# Mutating a minibinder against an FlgM domain protein

The target is an anti-sigma-28 factor FlgM C-terminal domain-containing protein from Pseudomonadota, possibly represented here by a single domain.

Target sequence: MAQQMGSGEIADLVHQMEQSEDDPRRCYALVKQRISEFRQSGYAIPDDLVRMERALMVECMQASQGR

Its largely helical binding site combines nonpolar side chains with several acidic ones, and is engaged by a 94-residue minibinder.

Starting binder: SDAAFELDEGNATPEDVAELRRRVARLARRTSRRPGPAGRLARAFLRIIEQNPGISVSILRFMATILRVFKRFDLSAETAEVLKDRVAAEVRAQ

Co-folded model of the target and the binder:
């Protein structure tokens, strides 16, 4: 009962990322989808998810610059 | 390399599983020196690996993904605890 809402969803997301870890754009899409789901449900977006989204956005920008 | 932790359970030889186990343990040992939740999680994973010589490929791969995610994103103590508990539950269920 002490767990915040959202920690289980982040753990599920980490499991999903196992299949997408070599592509930051796929990981970014997964994280953005989960943020959208929290917004649609009216729940606050967990801080971990915000951090992941921002880090992945930077990774995607860096990959674009390498072109 | 991402390929270093990939292994198809259906085609895995015992030698392949042992190598994956060694690689995951090495990653956990490196991570275990970090302060905070990543280090604690890695130390818990080392204990689980040591206590379960028959640990499955899927659990080892999940551990590797978790450790790499914590290196990449530095997730919270709450998330670390949930992930630790999920790994432990999968070990009990195997």
């Amino acid at each position: 009962m002490a767990q915040q809402m959202g920690s289980g969803e982040i753990a599920d997301l980490v499991h999903q990322m196992e299949q997408s870890e070599d592509d930051p754009r796929r990981c970014y899409a997964l994280v953005k989808q989960r943020i959208s789901e929290f917004r649609q449900s009216g729940y606050a977006i967990p801080d971990d998810l915000v951090r992941m989204e921002r880090a992945l956005m930077v990774e995607c920008m860096q990959a674009s610059q390498g072109r | 390399s991402d390929a270093a932790f990939e292994l198809d359970e259906g085609n895995a030889t015992p030698e392949d599983v042992a190598e994956l186990r060694r690689r995951v343990a090495r990653l956990a040992r490196r991570t275990s020196r970090r302060p905070g939740p990543a280090g604690r999680l890695a130390r818990a994973f080392l204990r689980i690996i040591e206590q379960n010589p028959g640990i499955s490929v899927s659990i080892l791969r999940f551990m590797a993904t978790i450790l790499r995610v914590f290196k990449r994103f530095d997730l919270s103590a709450e998330t670390a605890e949930v992930l630790k508990d999920r790994v432990a539950a999968e070990v009990r269920a195997q």

From binder helix 3, Phe62 touches target His15, Val69 touches Val14, and Phe73 rests among Met17, Met52, Ala55 and Leu56. Binder Arg61, Arg68 and Arg72 form salt bridges with target Glu18, Glu21 and Glu59, respectively. The following loop meets target Asp48 and Met52, while helix 4 reaches Ile10, Ala11, Asp12 and Val14.

All structures and outcomes here are computational predictions, untested by experiment. Each mutant is compared with the parent sequence, meaning the best design so far.

## L83F

The L83F mutant is predicted to bind more weakly and is set aside. Leu83, in binder helix 4, lies against target Ala11 and Val14, and phenylalanine touches the same residues. The contacts alone do not explain the loss, though a large, rigid ring may fit this surface less comfortably than leucine.

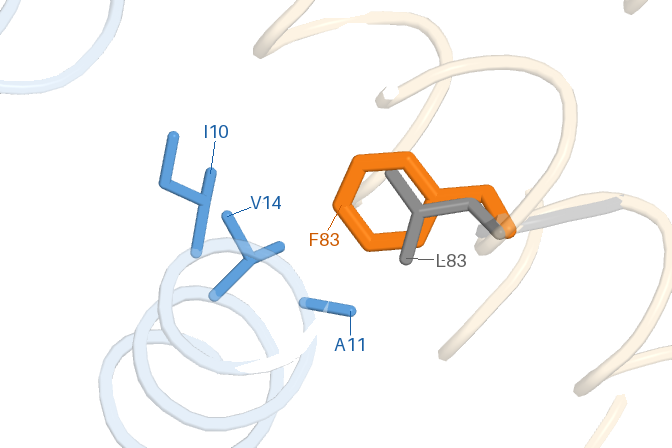
L83F beside target Ile10, Ala11 and Val14, with the old side chain gray, the new one orange and target residues blue. Dashes in these pictures mark polar contacts in a single prediction; a bond that most other predictions lack is treated as absent in the text.

## E90P

With E90P, predicted binding is about the same, and the parent sequence stays. Glu90 in binder helix 4 only grazes target His15, and proline makes no lasting contact. Proline usually disturbs helices, but may cost little this near the chain's end.

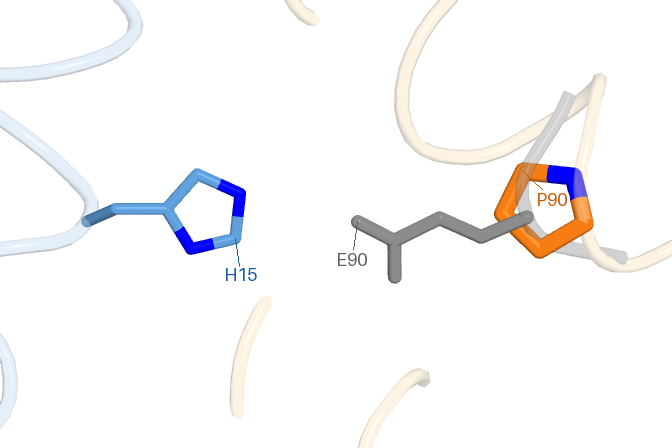
E90P beside target His15.

## F5R and I66S

Together, F5R and I66S are predicted to make the binder bind more tightly. Loop position 5 has no stable target contact with either side chain, and position 66 in helix 3 just brushes target Val14 before and after. Elsewhere, packing against Val14 passes from binder Val69 to Phe62. A subtle resettling of helix 3 may help, as may added positive charge near an acidic target, but neither mutation is tested alone. Both enter the parent sequence.

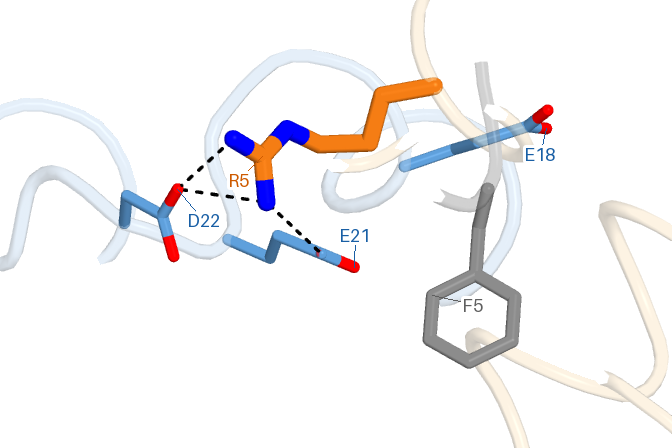
F5R with target Glu18, Glu21 and Asp22, the old binder superimposed on the new pose.

## R86M

The R86M mutant is predicted to bind far more weakly and is discarded. Arg86 in binder helix 4 rests against target Ala11 and forms a salt bridge with Asp12. Methionine keeps a long side chain but has no charge, and the mutant cannot be placed reliably on the target. This suggests that the ion pair helps anchor helix 4.

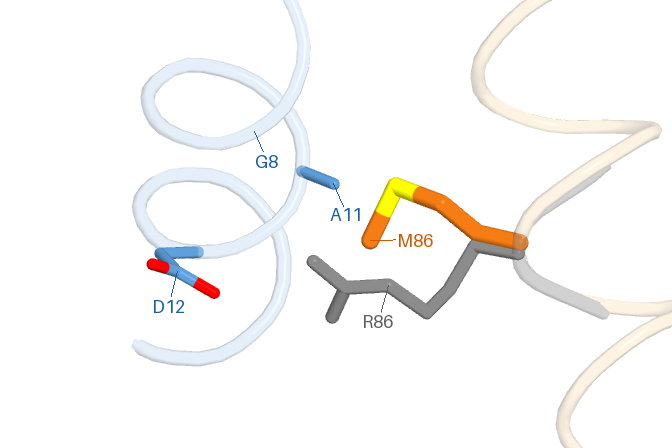
R86M overlaid on the parent's pose, with target Gly8, Ala11 and Asp12.

## S76N

S76N yields a design predicted to bind more tightly, which becomes the parent sequence. Ser76, in the binder loop between helices 3 and 4, hydrogen-bonds to target Asp48 through both backbone and side chain. Asparagine preserves these bonds and also nestles against Asp48. Its larger amide plausibly improves the fit without sacrificing polar interactions.

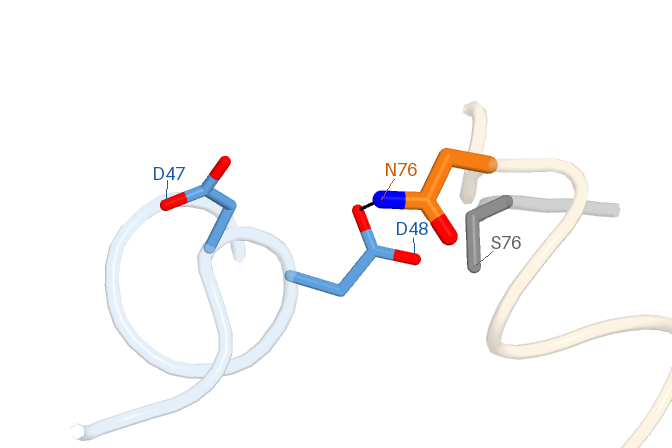
S76N beside target Asp47 and Asp48.

## F73Y and N76D

The mutant carrying F73Y and N76D is predicted to bind much more weakly and is not kept. It has no dependable bound structure, so any explanation rests on the parent's contacts. Tyrosine would bring a hydroxyl to where binder Phe73 meets nonpolar target Met17, Met52, Ala55 and Leu56. Aspartate at binder position 76 would replace a hydrogen-bond partner of target Asp48 with a repelling charge. Either mutation, or both, could be responsible.

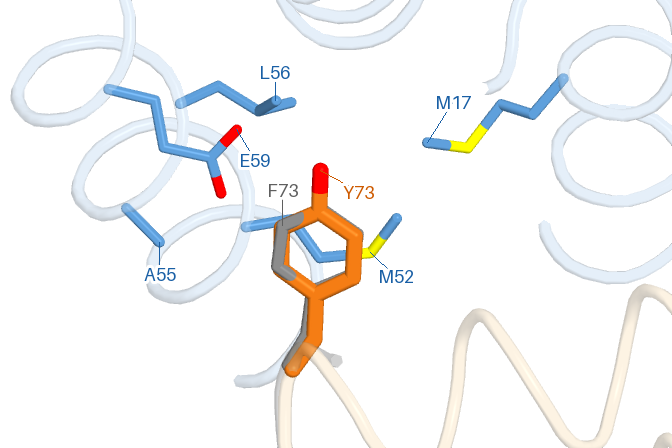
F73Y overlaid on the parent's pose, among target Met17, Met52, Ala55, Leu56 and Glu59.

## R68K

With R68K, the binder is predicted to bind more weakly, so arginine stays. Both side chains reach from helix 3 to form a salt bridge with target Glu21, leaving no lost contact to account for the result. Arginine's broad guanidinium group may offer the carboxylate better hydrogen-bond geometry than lysine's amine.

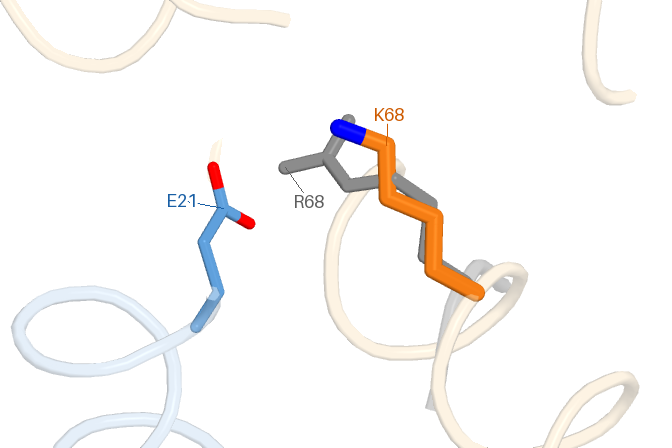
R68K beside target Glu21.

## L75P

The L75P mutant is predicted to bind far more weakly and is dropped. Binder loop residue Leu75 sits against target Asp48 and Met52, whereas proline only skims Asp48 and Arg51. The binder shifts, gaining some helix 3 contacts but separating its Phe62, Arg72 and Phe73 from target Ala11, Glu59 and Met17, respectively. Proline's short reach and constrained backbone probably disturb both the loop and the seating of the neighboring helix.

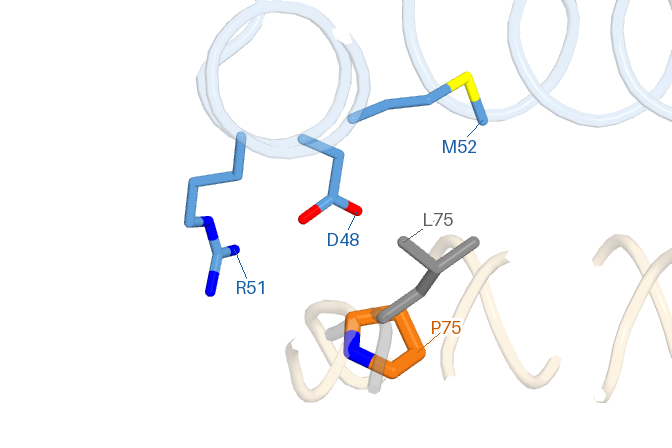
L75P with target Asp48, Arg51 and Met52.

## L75A and N76D

Combining L75A with N76D gives a mutant predicted to bind much more weakly, and the parent sequence stands. No reliable binding arrangement emerges. Alanine removes most of the side chain that covers target Met52, while aspartate would again confront target Asp48. Both mutants containing N76D fare badly, which is consistent with charge repulsion, although neither isolates it.

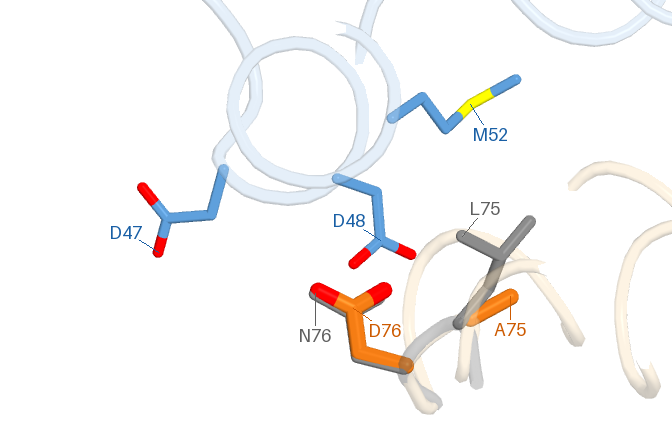
N76D and L75A overlaid on the parent's pose, with target Asp47, Asp48 and Met52.

## V69F and N76K

The V69F and N76K double mutant is predicted to bind more tightly, and both mutations join the parent sequence. In binder helix 3, Val69 makes only glancing contact with target Val14 and Met52. Phenylalanine reaches farther, lying against Val14, Met17 and Glu21, and binder Arg68 also gains packing against Glu21.

In the loop, Lys76 loses asparagine's side-chain hydrogen bond to target Asp48 but retains the backbone bond and packing. Its positive charge may suit Asp48, though it also approaches the like charge of target Arg51. Fuller packing by Phe69 is an attractive explanation, but the two contributions cannot be separated.

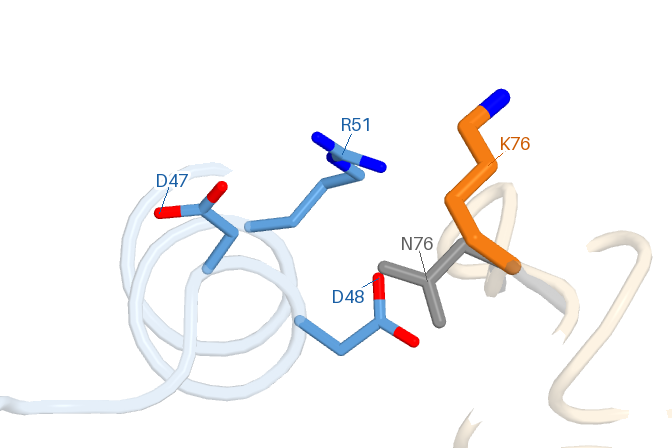
N76K with target Asp47, Asp48 and Arg51.

## E6G and F62N

With E6G and F62N, the design is predicted to bind more weakly, and neither is kept. Binder loop position 6 has no persistent target contact before or after. Phe62 in helix 3 covers target Ala11, Val14 and His15, whereas asparagine merely brushes His15 and Glu18. Binder Thr65 also loses target Val14. New contacts from helix 4 to target Ile10 and Ala11 apparently do not compensate.

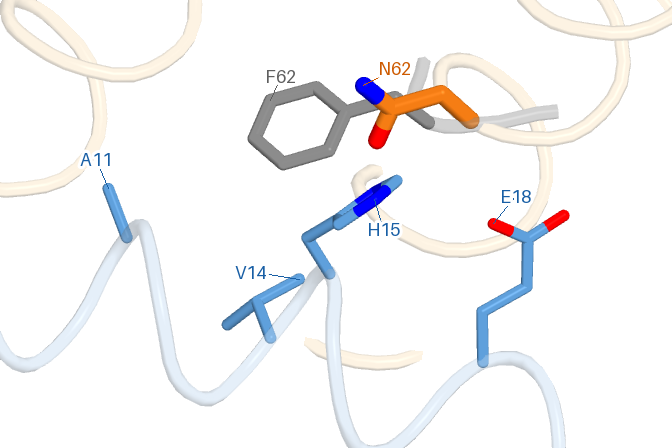
F62N with target Ala11, Val14, His15 and Glu18.

## R61K and F62N

The pairing of R61K with F62N is predicted to bind far more weakly and is rejected. In the current parent, Arg61 of helix 3 only grazes target Glu18, as does its lysine replacement. Asn62 gives up the ring's packing and makes just a faint contact with Glu18. A new salt bridge from binder Arg5 to target Asp22 does not rescue the mutant. The contacts do not clearly explain why this loss exceeds the previous one.

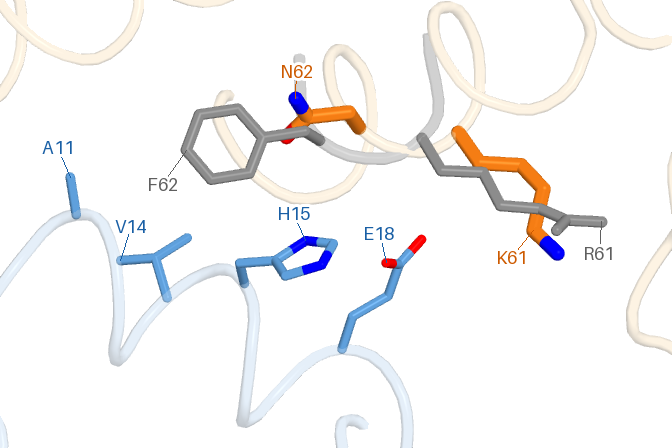
F62N and R61K with target Ala11, Val14, His15 and Glu18.

## R72I and R86Y

Introducing R72I and R86Y produces a mutant predicted to bind much more weakly, so both arginines stay. Arg72 in binder helix 3 pairs with target Glu59 and hydrogen-bonds to the backbone of Glu21; isoleucine instead touches Ala55. Tyr86 keeps contact with target Ala11 but exchanges the Asp12 salt bridge for a hydrogen bond to His15. Helix 4 gains packing against target Ile10 while helix 3 loses further contacts. The added nonpolar contact seems a poor substitute for the ion pairs.

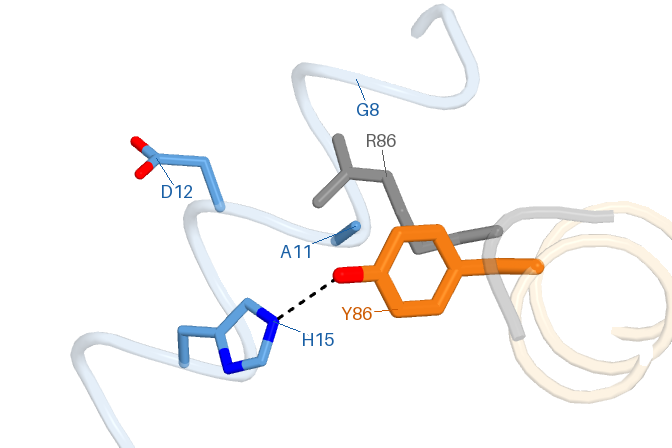
R86Y with target Gly8, Ala11, Asp12 and His15.

## F62N

On its own, F62N is predicted to make the binder bind more weakly, and phenylalanine is retained. Asn62 touches target His15 but not Ala11 or Val14, and binder Thr65 again loses Val14. This mutant isolates the cost at position 62: a small polar amide appears unable to replace a ring spread across a partly nonpolar surface.

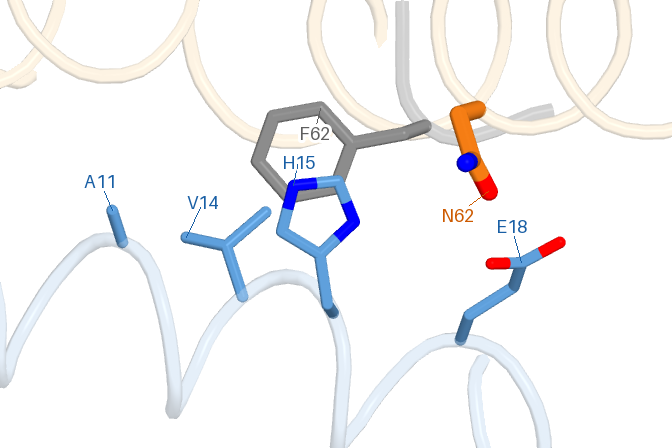
The single mutation F62N beside target Ala11, Val14, His15 and Glu18.

## I49L and R61K

I49L with R61K leaves predicted binding essentially unchanged, and the parent sequence is kept. Neither side chain at position 49, in binder helix 2, steadily engages the target, and position 61 remains marginal to target Glu18. R61K thus appears tolerated here, with Phe62 present, although it accompanies a larger loss alongside F62N. A mutation's effect may depend on its neighbors.

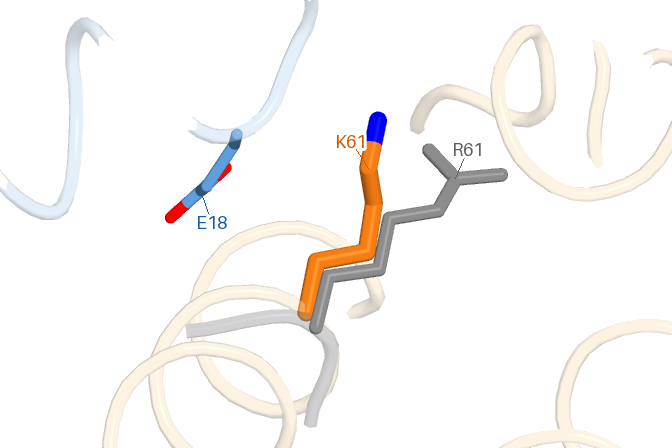
R61K beside target Glu18.

## D8T and F62N

The mutant with D8T and F62N is predicted to bind more weakly and is set aside. Binder loop position 8 makes no lasting target contact in either form, while Asn62 only skims target His15 and Glu18. Although binder Arg61 gains a salt bridge with Glu18, the outcome resembles F62N alone, pointing to the missing ring as the likely cause.

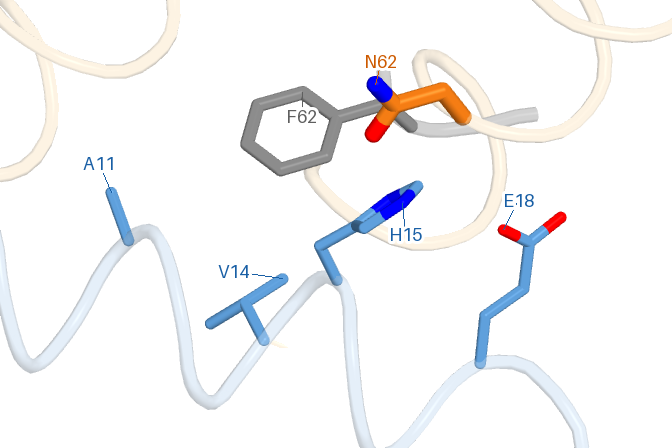
F62N near target Ala11, Val14, His15 and Glu18.

## R72Q and T79S

With R72Q and T79S, the binder is predicted to bind far more weakly, and neither mutation is adopted. Gln72 reduces the salt bridge with target Glu59 to a hydrogen bond and loses the bond to the Glu21 backbone. Neighboring binder residues also lose packing against target Glu21 and Met17. In helix 4, Ser79 preserves threonine's hydrogen bond to target Asp48, so R72Q is the likelier cause, though it is not isolated.

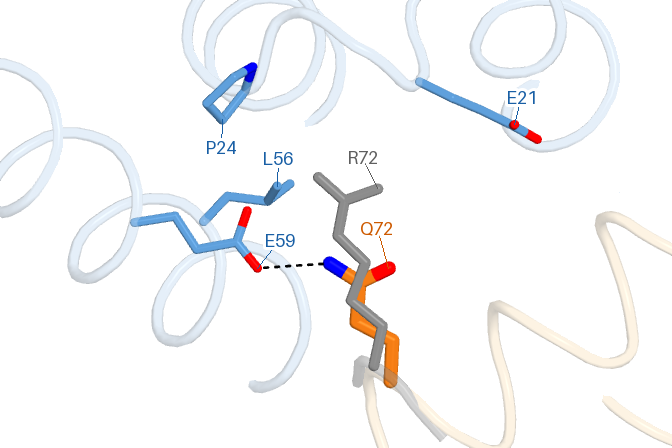
R72Q with target Glu21, Pro24, Leu56 and Glu59.

## The design with F5R, I66S, V69F and S76K

The best design carries F5R, I66S, V69F and S76K, the last reached by way of asparagine. It is predicted to bind far more tightly than the starting binder, with a confidently modelled interface.

Final sequence: SDAARELDEGNATPEDVAELRRRVARLARRTSRRPGPAGRLARAFLRIIEQNPGISVSILRFMATSLRFFKRFDLKAETAEVLKDRVAAEVRAQ

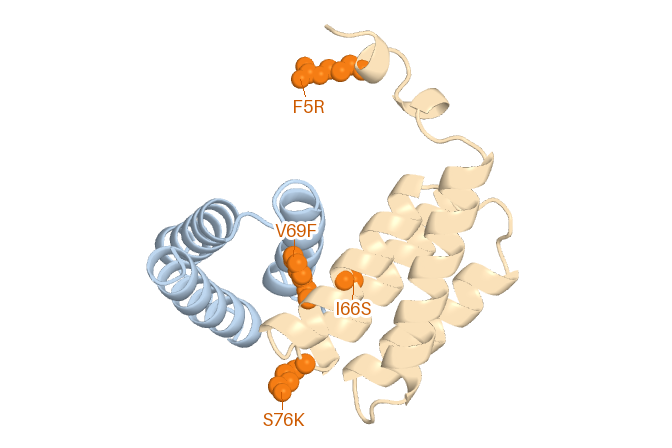
The final complex, with the target pale blue, the binder pale orange and side chains that differ from the start as orange spheres.

The predictions favor large nonpolar side chains along binder helix 3 and the following loop. Phe62 covers target Ala11, Val14 and His15; Phe69 meets Val14, Met17 and Glu21; Phe73 rests among Met17, Met52, Ala55 and Leu56; and Leu75 covers Asp48 and Met52. Single mutations support Phe62 and Leu75, whereas the evidence for Phe69 and Phe73 comes from pairs.

They also favor arginine at binder positions 68, 72 and 86, facing target Glu21, Glu59 and Asp12. Target Asp48 takes hydrogen bonds from binder Thr79 and the backbone at position 76, where asparagine, or lysine together with Phe69, does well. The changes to avoid, by these predictions, are removing those arginines (even for lysine at 68), placing asparagine at 62, proline at 75 or phenylalanine at 83, and probably setting an acidic residue at 76 against target Asp48.